# Replacements in a minibinder against a Paenibacillus sigma factor

The target is a sigma-70 family RNA polymerase sigma factor from Paenibacillus.

Target sequence: MQLPITNELLQRLRDGDRESFALLYGATRDQTYRTVYFLLNQKQDTADVVSEVYAELLRCLPGYRAEQSFVFWLNGIAVRQARNWNRKMWRLFRLFERNKSMHREEIEADAADEVLQSESSDELWASVENLPFKLKAVIVLRYYQNCSLEEIAGILQIPVGTVKSRHHLALKKLRLHVRQSPFAKEDSIHAER

Starting binder: MSEEEEEEEEREEFREKLRLLRRRFRRRYEKWRRYRRRRRRDDDDDDNGDGDDDDEELFSNLLAIMAAVIKLLMSILEDLLEEIEEEEEE

Structure prediction before any mutation:
Amino acid sequence: MQLPITNELLQRLRDGDRESFALLYGATRDQTYRTVYFLLNQKQDTADVVSEVYAELLRCLPGYRAEQSFVFWLNGIAVRQARNWNRKMWRLFRLFERNKSMHREEIEADAADEVLQSESSDELWASVENLPFKLKAVIVLRYYQNCSLEEIAGILQIPVGTVKSRHHLALKKLRLHVRQSPFAKEDSIHAER
Amino acid sequence: MSEEEEEEEEREEFREKLRLLRRRFRRRYEKWRRYRRRRRRDDDDDDNGDGDDDDEELFSNLLAIMAAVIKLLMSILEDLLEEIEEEEEE
Repeated sequence: MQLPITNELLQRLRDGDRESFALLYGATRDQTYRTVYFLLNQKQDTADVVSEVYAELLRCLPGYRAEQSFVFWLNGIAVRQARNWNRKMWRLFRLFERNKSMHREEIEADAADEVLQSESSDELWASVENLPFKLKAVIVLRYYQNCSLEEIAGILQIPVGTVKSRHHLALKKLRLHVRQSPFAKEDSIHAER
Repeated sequence: MSEEEEEEEEREEFREKLRLLRRRFRRRYEKWRRYRRRRRRDDDDDDNGDGDDDDEELFSNLLAIMAAVIKLLMSILEDLLEEIEEEEEE
């Protein structure tokens, strides 16, 4: 993240200046995309949710206060949009299960999708993906965004003690899963030729 | 073998498993960094105004996602190892 977020840039964004938005988007897109990717249940929806993050950013920008880190504020929007999207997809899943008529067409896989699926089969990655959203959000902010627990409390707008307990519980769950996992995958990788 | 000796062996095995996972993910991450570095040298910077390589942009994003997953997992593993070492000192 190389672009400084100055008051001048923020004012131009509030005024709808397209060049300023492009600068902001270019400086923040990669981290926002990856944060959303880690939080979504349906990984293929990541680009759509990122679009919603920036749309929501623009809608909320008049209320942004400069005392708060802009990047942390954006991360809060990203977490909220990912949570909302997961809940929306869960409601649609319940409707689908009720009607049983909804057909989910299999998406044609390309080489990049196959690589992502390979990474998702790792035991530790599977454990992270299976974390409840509240715990997963703390893990992603802590370990991907390198935020402190105090910063995460500000991003999520919850007490720091709550962040600490979620962090502790998340690590406990991850540690237990690794303890119980066999290591056969590493041997299998070496044997597959 | 006492129950305490069995628990200590299990901790040692778990610690070694974490170190092996960290080494595995570190190798994957360094492999990706070398690949990304060579790709940037071969391509002069993507011309932002041309914005048309949808397949190339998508492929680059997905490679970057793989590296981000590995980086996240390595960071988690390092904290898990650090916590175990602190518990042993107490």

All structures and binding outcomes here are computed predictions, not laboratory measurements.

## Trial 1: K to Q at position 17, F to K at 25, N to D at 61, S to I at 75

Q: In binder helix 1, K17 hydrogen-bonds to the target's V178 and S181 backbone, and F25 meets target D122. In helix 2, N61 grazes target R29 and S75 contacts target Y143. How do the replacements fare?

A: The variant ranks worse and cannot be placed reliably on the target. Losing K17's charge may contribute, but no replacement is isolated.

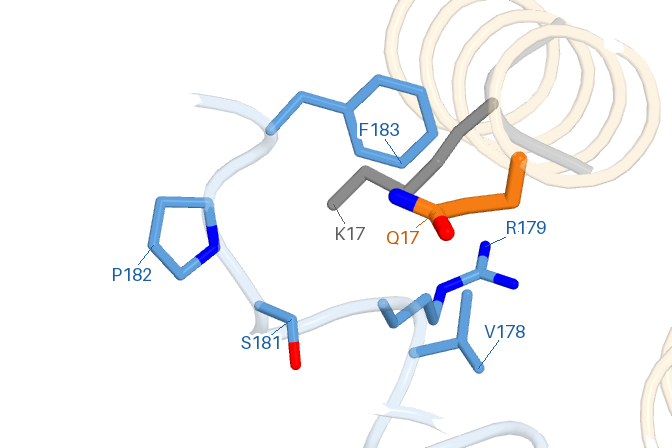
K to Q at position 17 near target V178 and S181, with the old side chain gray, the new one orange and target residues blue. Throughout, dashed lines are the polar contacts of just the one model drawn; a bond that most other predictions lack is treated as absent in the text.

## Trial 2: R to E at position 11, L to E at 18, L to W at 77, L to E at 80

Q: Binder R11 has no stable partner, while L18, L77 and L80 rest against target V178, L124 and L171, respectively. What happens?

A: Predicted affinity is far lower, with no dependable binding arrangement. Two greasy contacts receive negative charges, which are probably costly to bury.

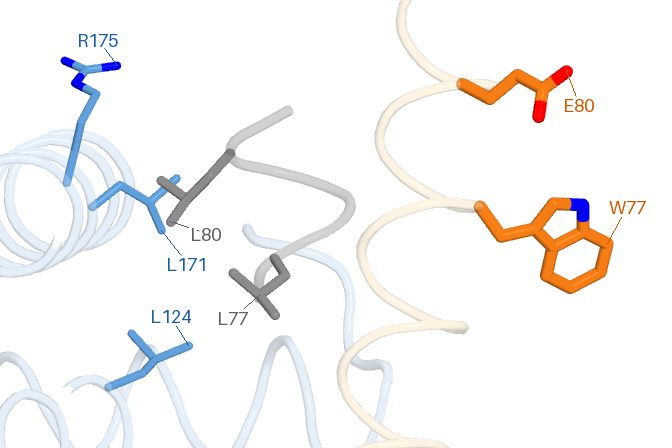
L to E at position 80 and L to W at 77, with target L124, L171 and R175.

## Trial 3: F to D at position 14, L to P at 21, L to S at 73, I to V at 76

Q: Binder F14 lies against target R175, V178 and R179, and L21 against F183. L73 meets target L124 and W125, and I76 meets I139, Y143 and L174. How does the variant rank?

A: It ranks much lower, and its placement is uncertain. Hydrophobic surface shrinks on both helices, and proline may also disrupt helix 1.

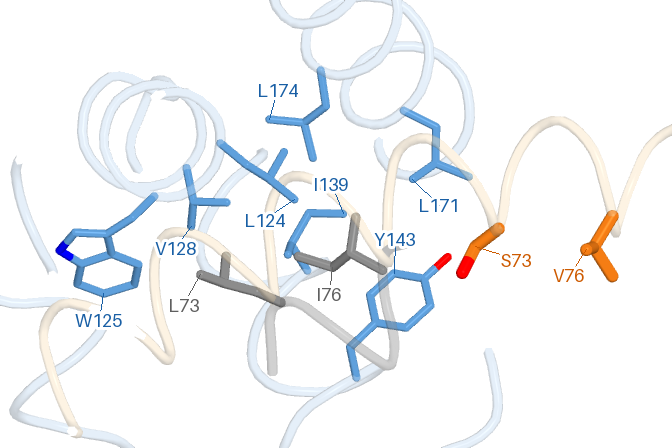
I to V at position 76 and L to S at 73, with target L124, W125, I139 and Y143.

## Trial 4: R to M at position 11, K to I at 17, R to F at 27, I to F at 65

Q: Binder R11 and R27 lack lasting contacts, K17 bonds to target backbone, and I65 nestles against target Y33, Y37 and L116. What does added hydrophobicity do?

A: It is predicted to diminish binding greatly here, and no trustworthy complex emerges. F65 may be too bulky, though the other replacements could be responsible.

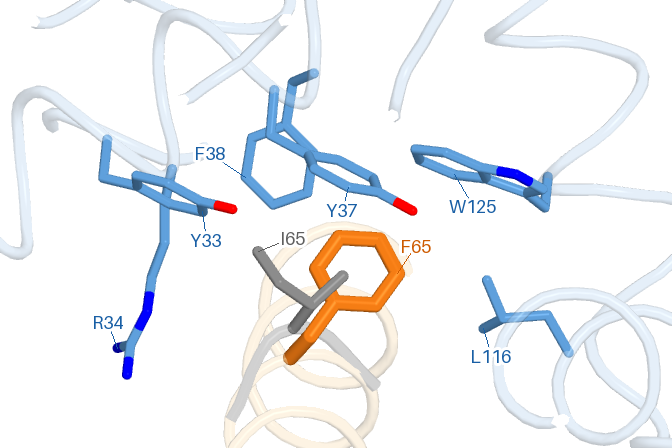
I to F at position 65, with target Y33, Y37 and L116.

## Trial 5: L to R at position 20, L to I at 62, I to G at 65, L to H at 73

Q: Binder L20 touches target F183 and L62 touches A112, while I65 and L73 lie against the target's Y33 and W125 patches. What follows?

A: The variant is predicted to bind more weakly, with no clear docking position. Glycine removes a side chain and histidine adds polarity, plausibly weakening both patches.

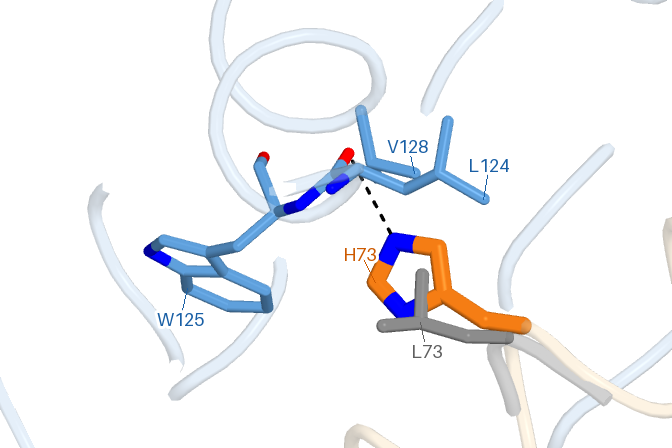
L to H at position 73, with target L124, W125 and V128.

## Trial 6: L to Y at position 21

Q: Binder L21, in helix 1, leans on target F183. How does tyrosine compare?

A: The ranking is essentially unchanged, so the start remains the working design. Y21 contacts target L124 and hydrogen-bonds to S181, but binder L62 and M66 lose target A112 and V115. Gains and losses may cancel.

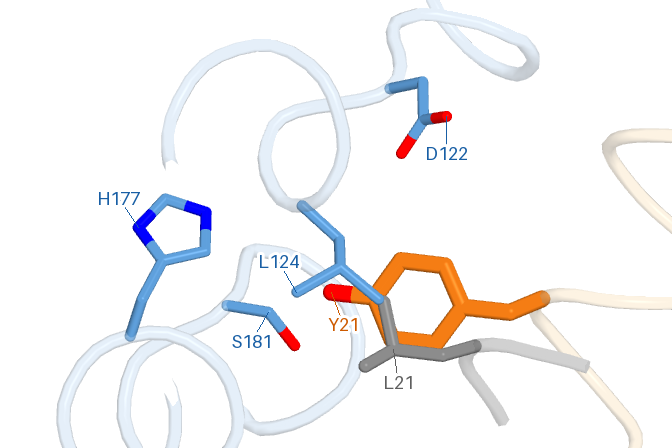
L to Y at position 21, with target L124 and S181.

## Trial 7: L to W at position 20, R to L at 24, A to D at 68, L to W at 73

Q: Binder L20 contacts target F183, R24 forms a salt bridge with D122, A68 sits against R34, and L73 meets L124 and W125. What is the result?

A: The variant ranks lower and has no reliable placement. The salt bridge becomes impossible, and larger side chains at 68 and 73 may crowd the interface.

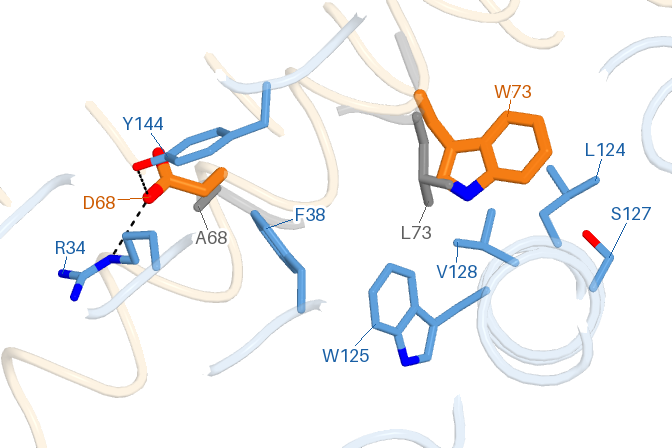
L to W at position 73 and A to D at 68, with target R34, L124 and W125.

## Trial 8: L to Y at position 20, R to K at 24, N to I at 61, L to Q at 77

Q: Binder L20 and R24 engage target F183 and D122, N61 brushes target R29, and L77 covers target L124. Where does predicted affinity go?

A: It is lower, and the modelled complex is uncertain. Lysine preserves the charge at 24, so polar Q77 beside a target leucine seems a likelier cause. The start remains the working design.

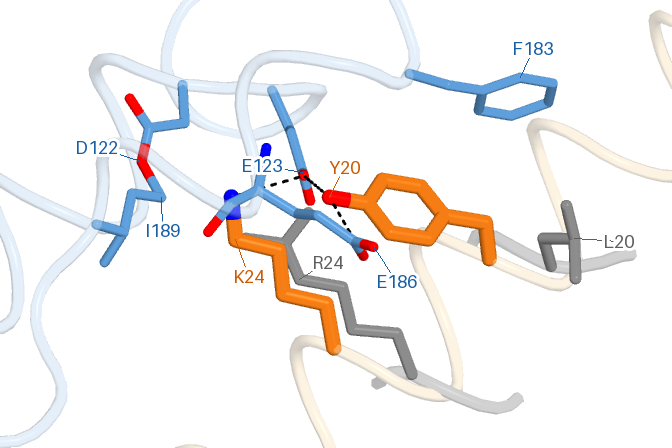
R to K at position 24 and L to Y at 20, with target D122 and F183.

## Trial 9: L to M at position 72

Q: Binder L72, midway along helix 2, sits among target F38, Y143 and Y144. What does methionine do?

A: It is predicted to boost binding, and this becomes the working design. M72 keeps those partners and adds target W125, although binder K17 loses its bond to V178. The longer, flexible side chain probably fills this aromatic pocket better.

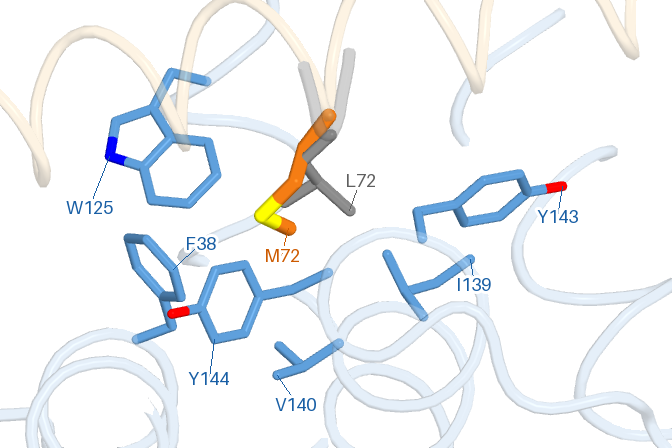
L to M at position 72, with target F38, W125, Y143 and Y144.

## Trial 10: F to L at position 14, R to A at 28, A to S at 64, V to K at 69

Q: Binder F14 contacts target R175, V178 and R179, and R28 now has no regular partner. A64 grazes target R34, and V69 meets F38, L116 and W125. How does this set fare?

A: It ranks about level and is not kept. L14 retains only target V178, while S64 hydrogen-bonds to R34 and binder E10 gains R179. K69 still contacts F38 and W125, presumably through its hydrocarbon stem.

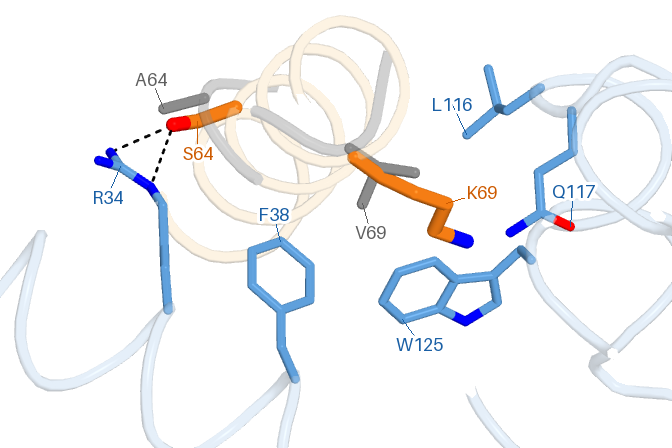
V to K at position 69 and A to S at 64, with target R34, F38 and W125.

## Trial 11: K to L at position 17, L to Y at 21, S to L at 75, E to M at 83

Q: Binder K17 bonds to the target's R179 and S181 backbone, L21 touches F183, S75 touches Y143, and E83 pairs with R175. What happens?

A: The variant ranks higher and becomes the working design. L17 has no steady partner, Y21 and L75 keep target F183 and Y143, and M83 reaches L171. Binder R28 gains a salt bridge to target E119, while N61 and I65 engage R34. Greasier contacts at 75 and 83 may help, but neither is tested alone.

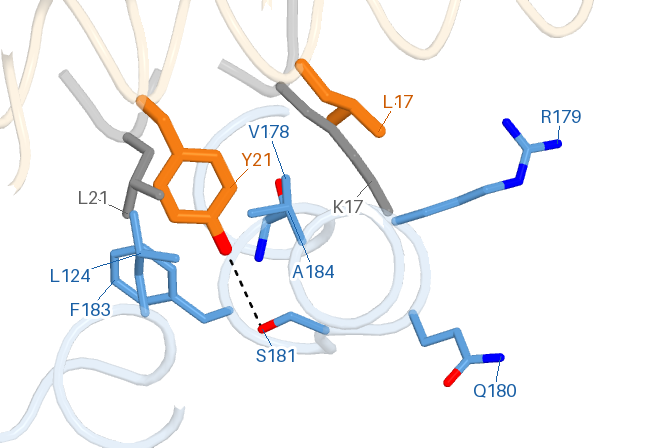
K to L at position 17 and L to Y at 21, with target S181 and F183.

## Trial 12: D to L at position 79

Q: Binder D79, in helix 2, lies against target Y143 and hydrogen-bonds to it. How does leucine compare?

A: The variant is predicted to bind far more weakly and cannot be placed with confidence, so D79 stays. Leucine is similar in size but cannot accept a hydrogen bond, suggesting that this polar contact anchors the helix.

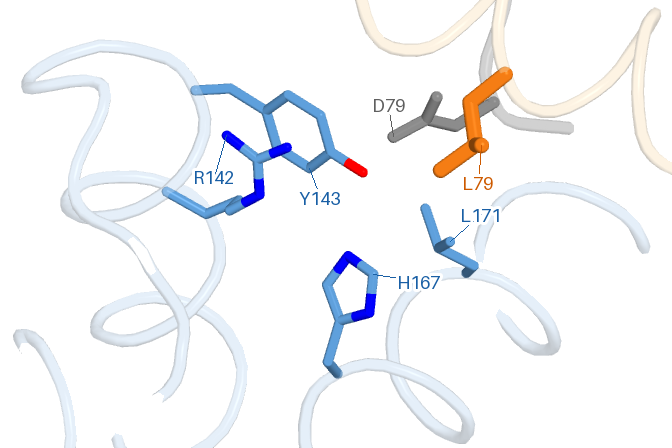
D to L at position 79, with target R142, Y143 and H167.

## Trial 13: R to K at position 24, N to M at 61, A to G at 64, V to R at 69

Q: Binder R24 and A64 skim target F183 and R34, N61 hydrogen-bonds to R34, and V69 contacts F38 and W125. What changes?

A: Predicted affinity holds about steady, and the working design stays. M61 trades the hydrogen bond for contact with target Y33, while K24 and G64 make only glancing contacts. R69 keeps both aromatic partners, again suggesting that a long basic side chain fits.

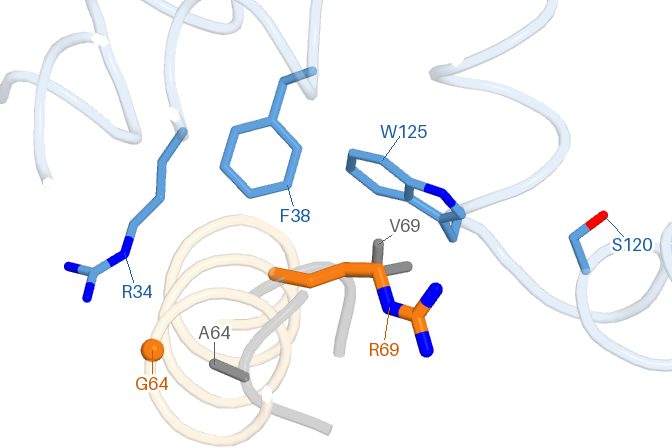
V to R at position 69 and A to G at 64, with target R34, F38 and W125.

## Trial 14: E to K at position 13

Q: Binder E13, in helix 1, has no persistent target contact. What does reversing its charge do?

A: The ranking is much the same, and the replacement is not kept. K13 hydrogen-bonds to the target backbone at V178, R179 and S181. Such exposed bonds may gain little over bonds to water.

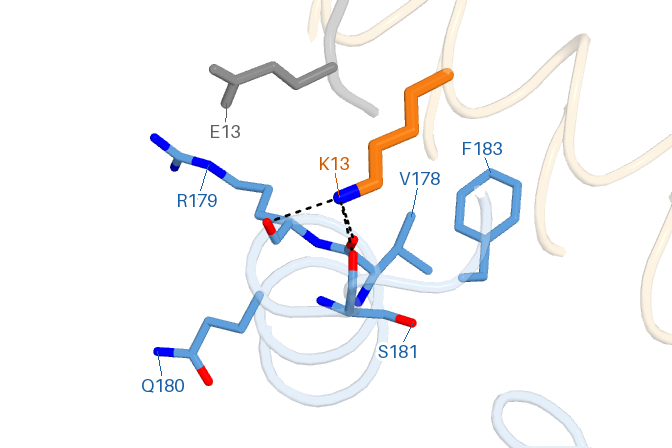
E to K at position 13, with target V178, R179 and S181.

## Trial 15: F to L at position 14, E to R at 16, R to K at 24, M to Q at 66

Q: Binder F14 contacts target R175 and V178, E16 is unpartnered, R24 grazes target F183, and M66 lies on V115 and E119. How does the variant rank?

A: It ranks better and becomes the working design. L14 keeps target V178, R16 and K24 brush K185 and D122, and Q66 has no steady partner. Binder E10 gains target R175, but these contacts do not clearly explain the improvement.

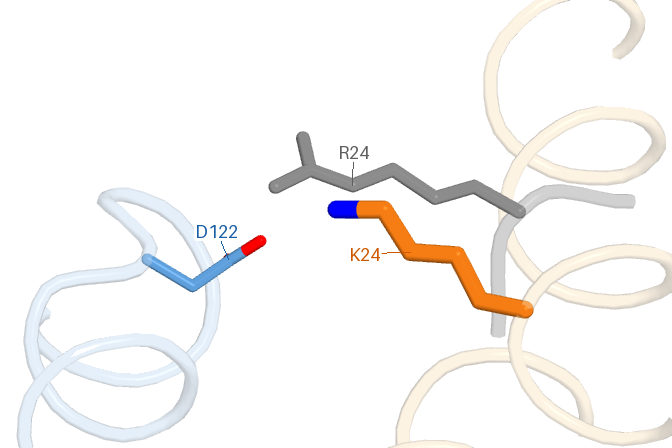
R to K at position 24, with target D122.

## Trial 16: R to T at position 16, L to K at 62, M to Y at 83, E to S at 87

Q: Binder R16 grazes target K185, L62 now lacks a partner, M83 contacts target L171, and E87 forms a salt bridge with R175. What follows?

A: Predicted affinity is lower, and the set is dropped. The binder shifts, and Y83 hydrogen-bonds to target H168. Binder S87 and E10 no longer pair with target R175, and E57 loses R29. The lost salt bridges probably outweigh the new contacts.

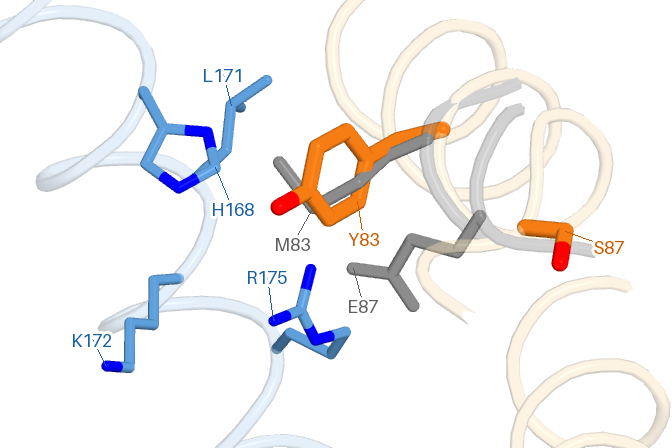
M to Y at position 83 and E to S at 87, with target H168, L171 and R175.

## Trial 17: E to K at position 13, S to E at 60, V to K at 69, I to V at 84

Q: Binder E13 skims target V178, A184 and K185, and S60 is unpartnered. V69 contacts target F38 and W125, and I84 touches R175. What is the outcome?

A: The variant is predicted to bind more tightly and becomes the working design. K13 bonds to the target's V178 and S181 backbone, K69 and V84 keep their positions' partners, and E60 has none. Binder L80 gains target L174. K13 alone was neutral earlier, so the benefit may depend on the combination or the changed background.

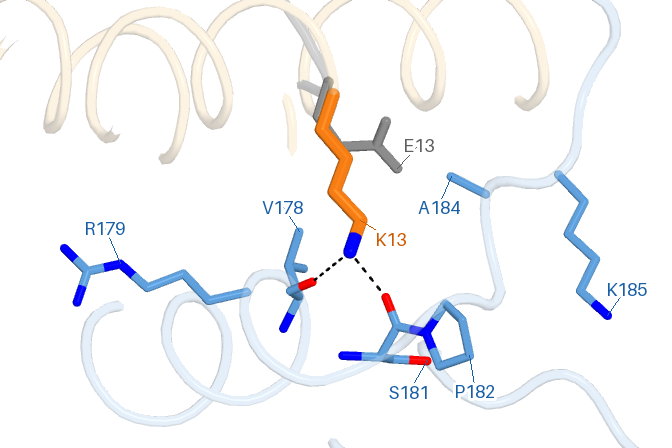
E to K at position 13, with target V178, S181 and A184.

## The resulting design

The best design carries the replacements from trials 9, 11, 15 and 17. It ranks far higher than the start, with a confidently predicted interface.

Final binder: MSEEEEEEEEREKLRRLLRLYRRKFRRRYEKWRRYRRRRRRDDDDDDNGDGDDDDEELFENLLAIQAAKIKMLMLILEDLLEMVEEEEEE

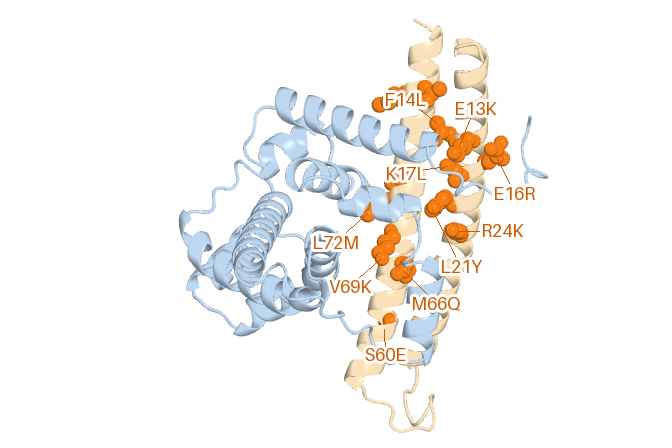
The whole final complex, with the target pale blue, the binder pale orange and side chains that differ from the start as orange spheres.

## What this target wants from a binder

The predictions favor a largely hydrophobic face on binder helix 2. Methionine at 72 suits the pocket of target F38, W125, Y143 and Y144. Around it, aliphatic side chains at binder 65, 73, 75, 76, 77 and 80 cover the target's aromatic and leucine patches. Position 69 tolerates valine, lysine or arginine.

Polar contacts border this face. Binder D79, bonded to target Y143, has the clearest support. In the final model, binder E10 and E87 pair with target R175, K24 and R28 pair with target D122 and E119, and K13 bonds to target backbone near V178.

The predictions disfavor leucine at 79. More tentatively, since these replacements come in groups, they argue against polar residues at 73, 77 or 80, aromatic bulk at 65, 73 or 77, glycine at 65, proline in helix 1, and losing the acidic partners of target R175.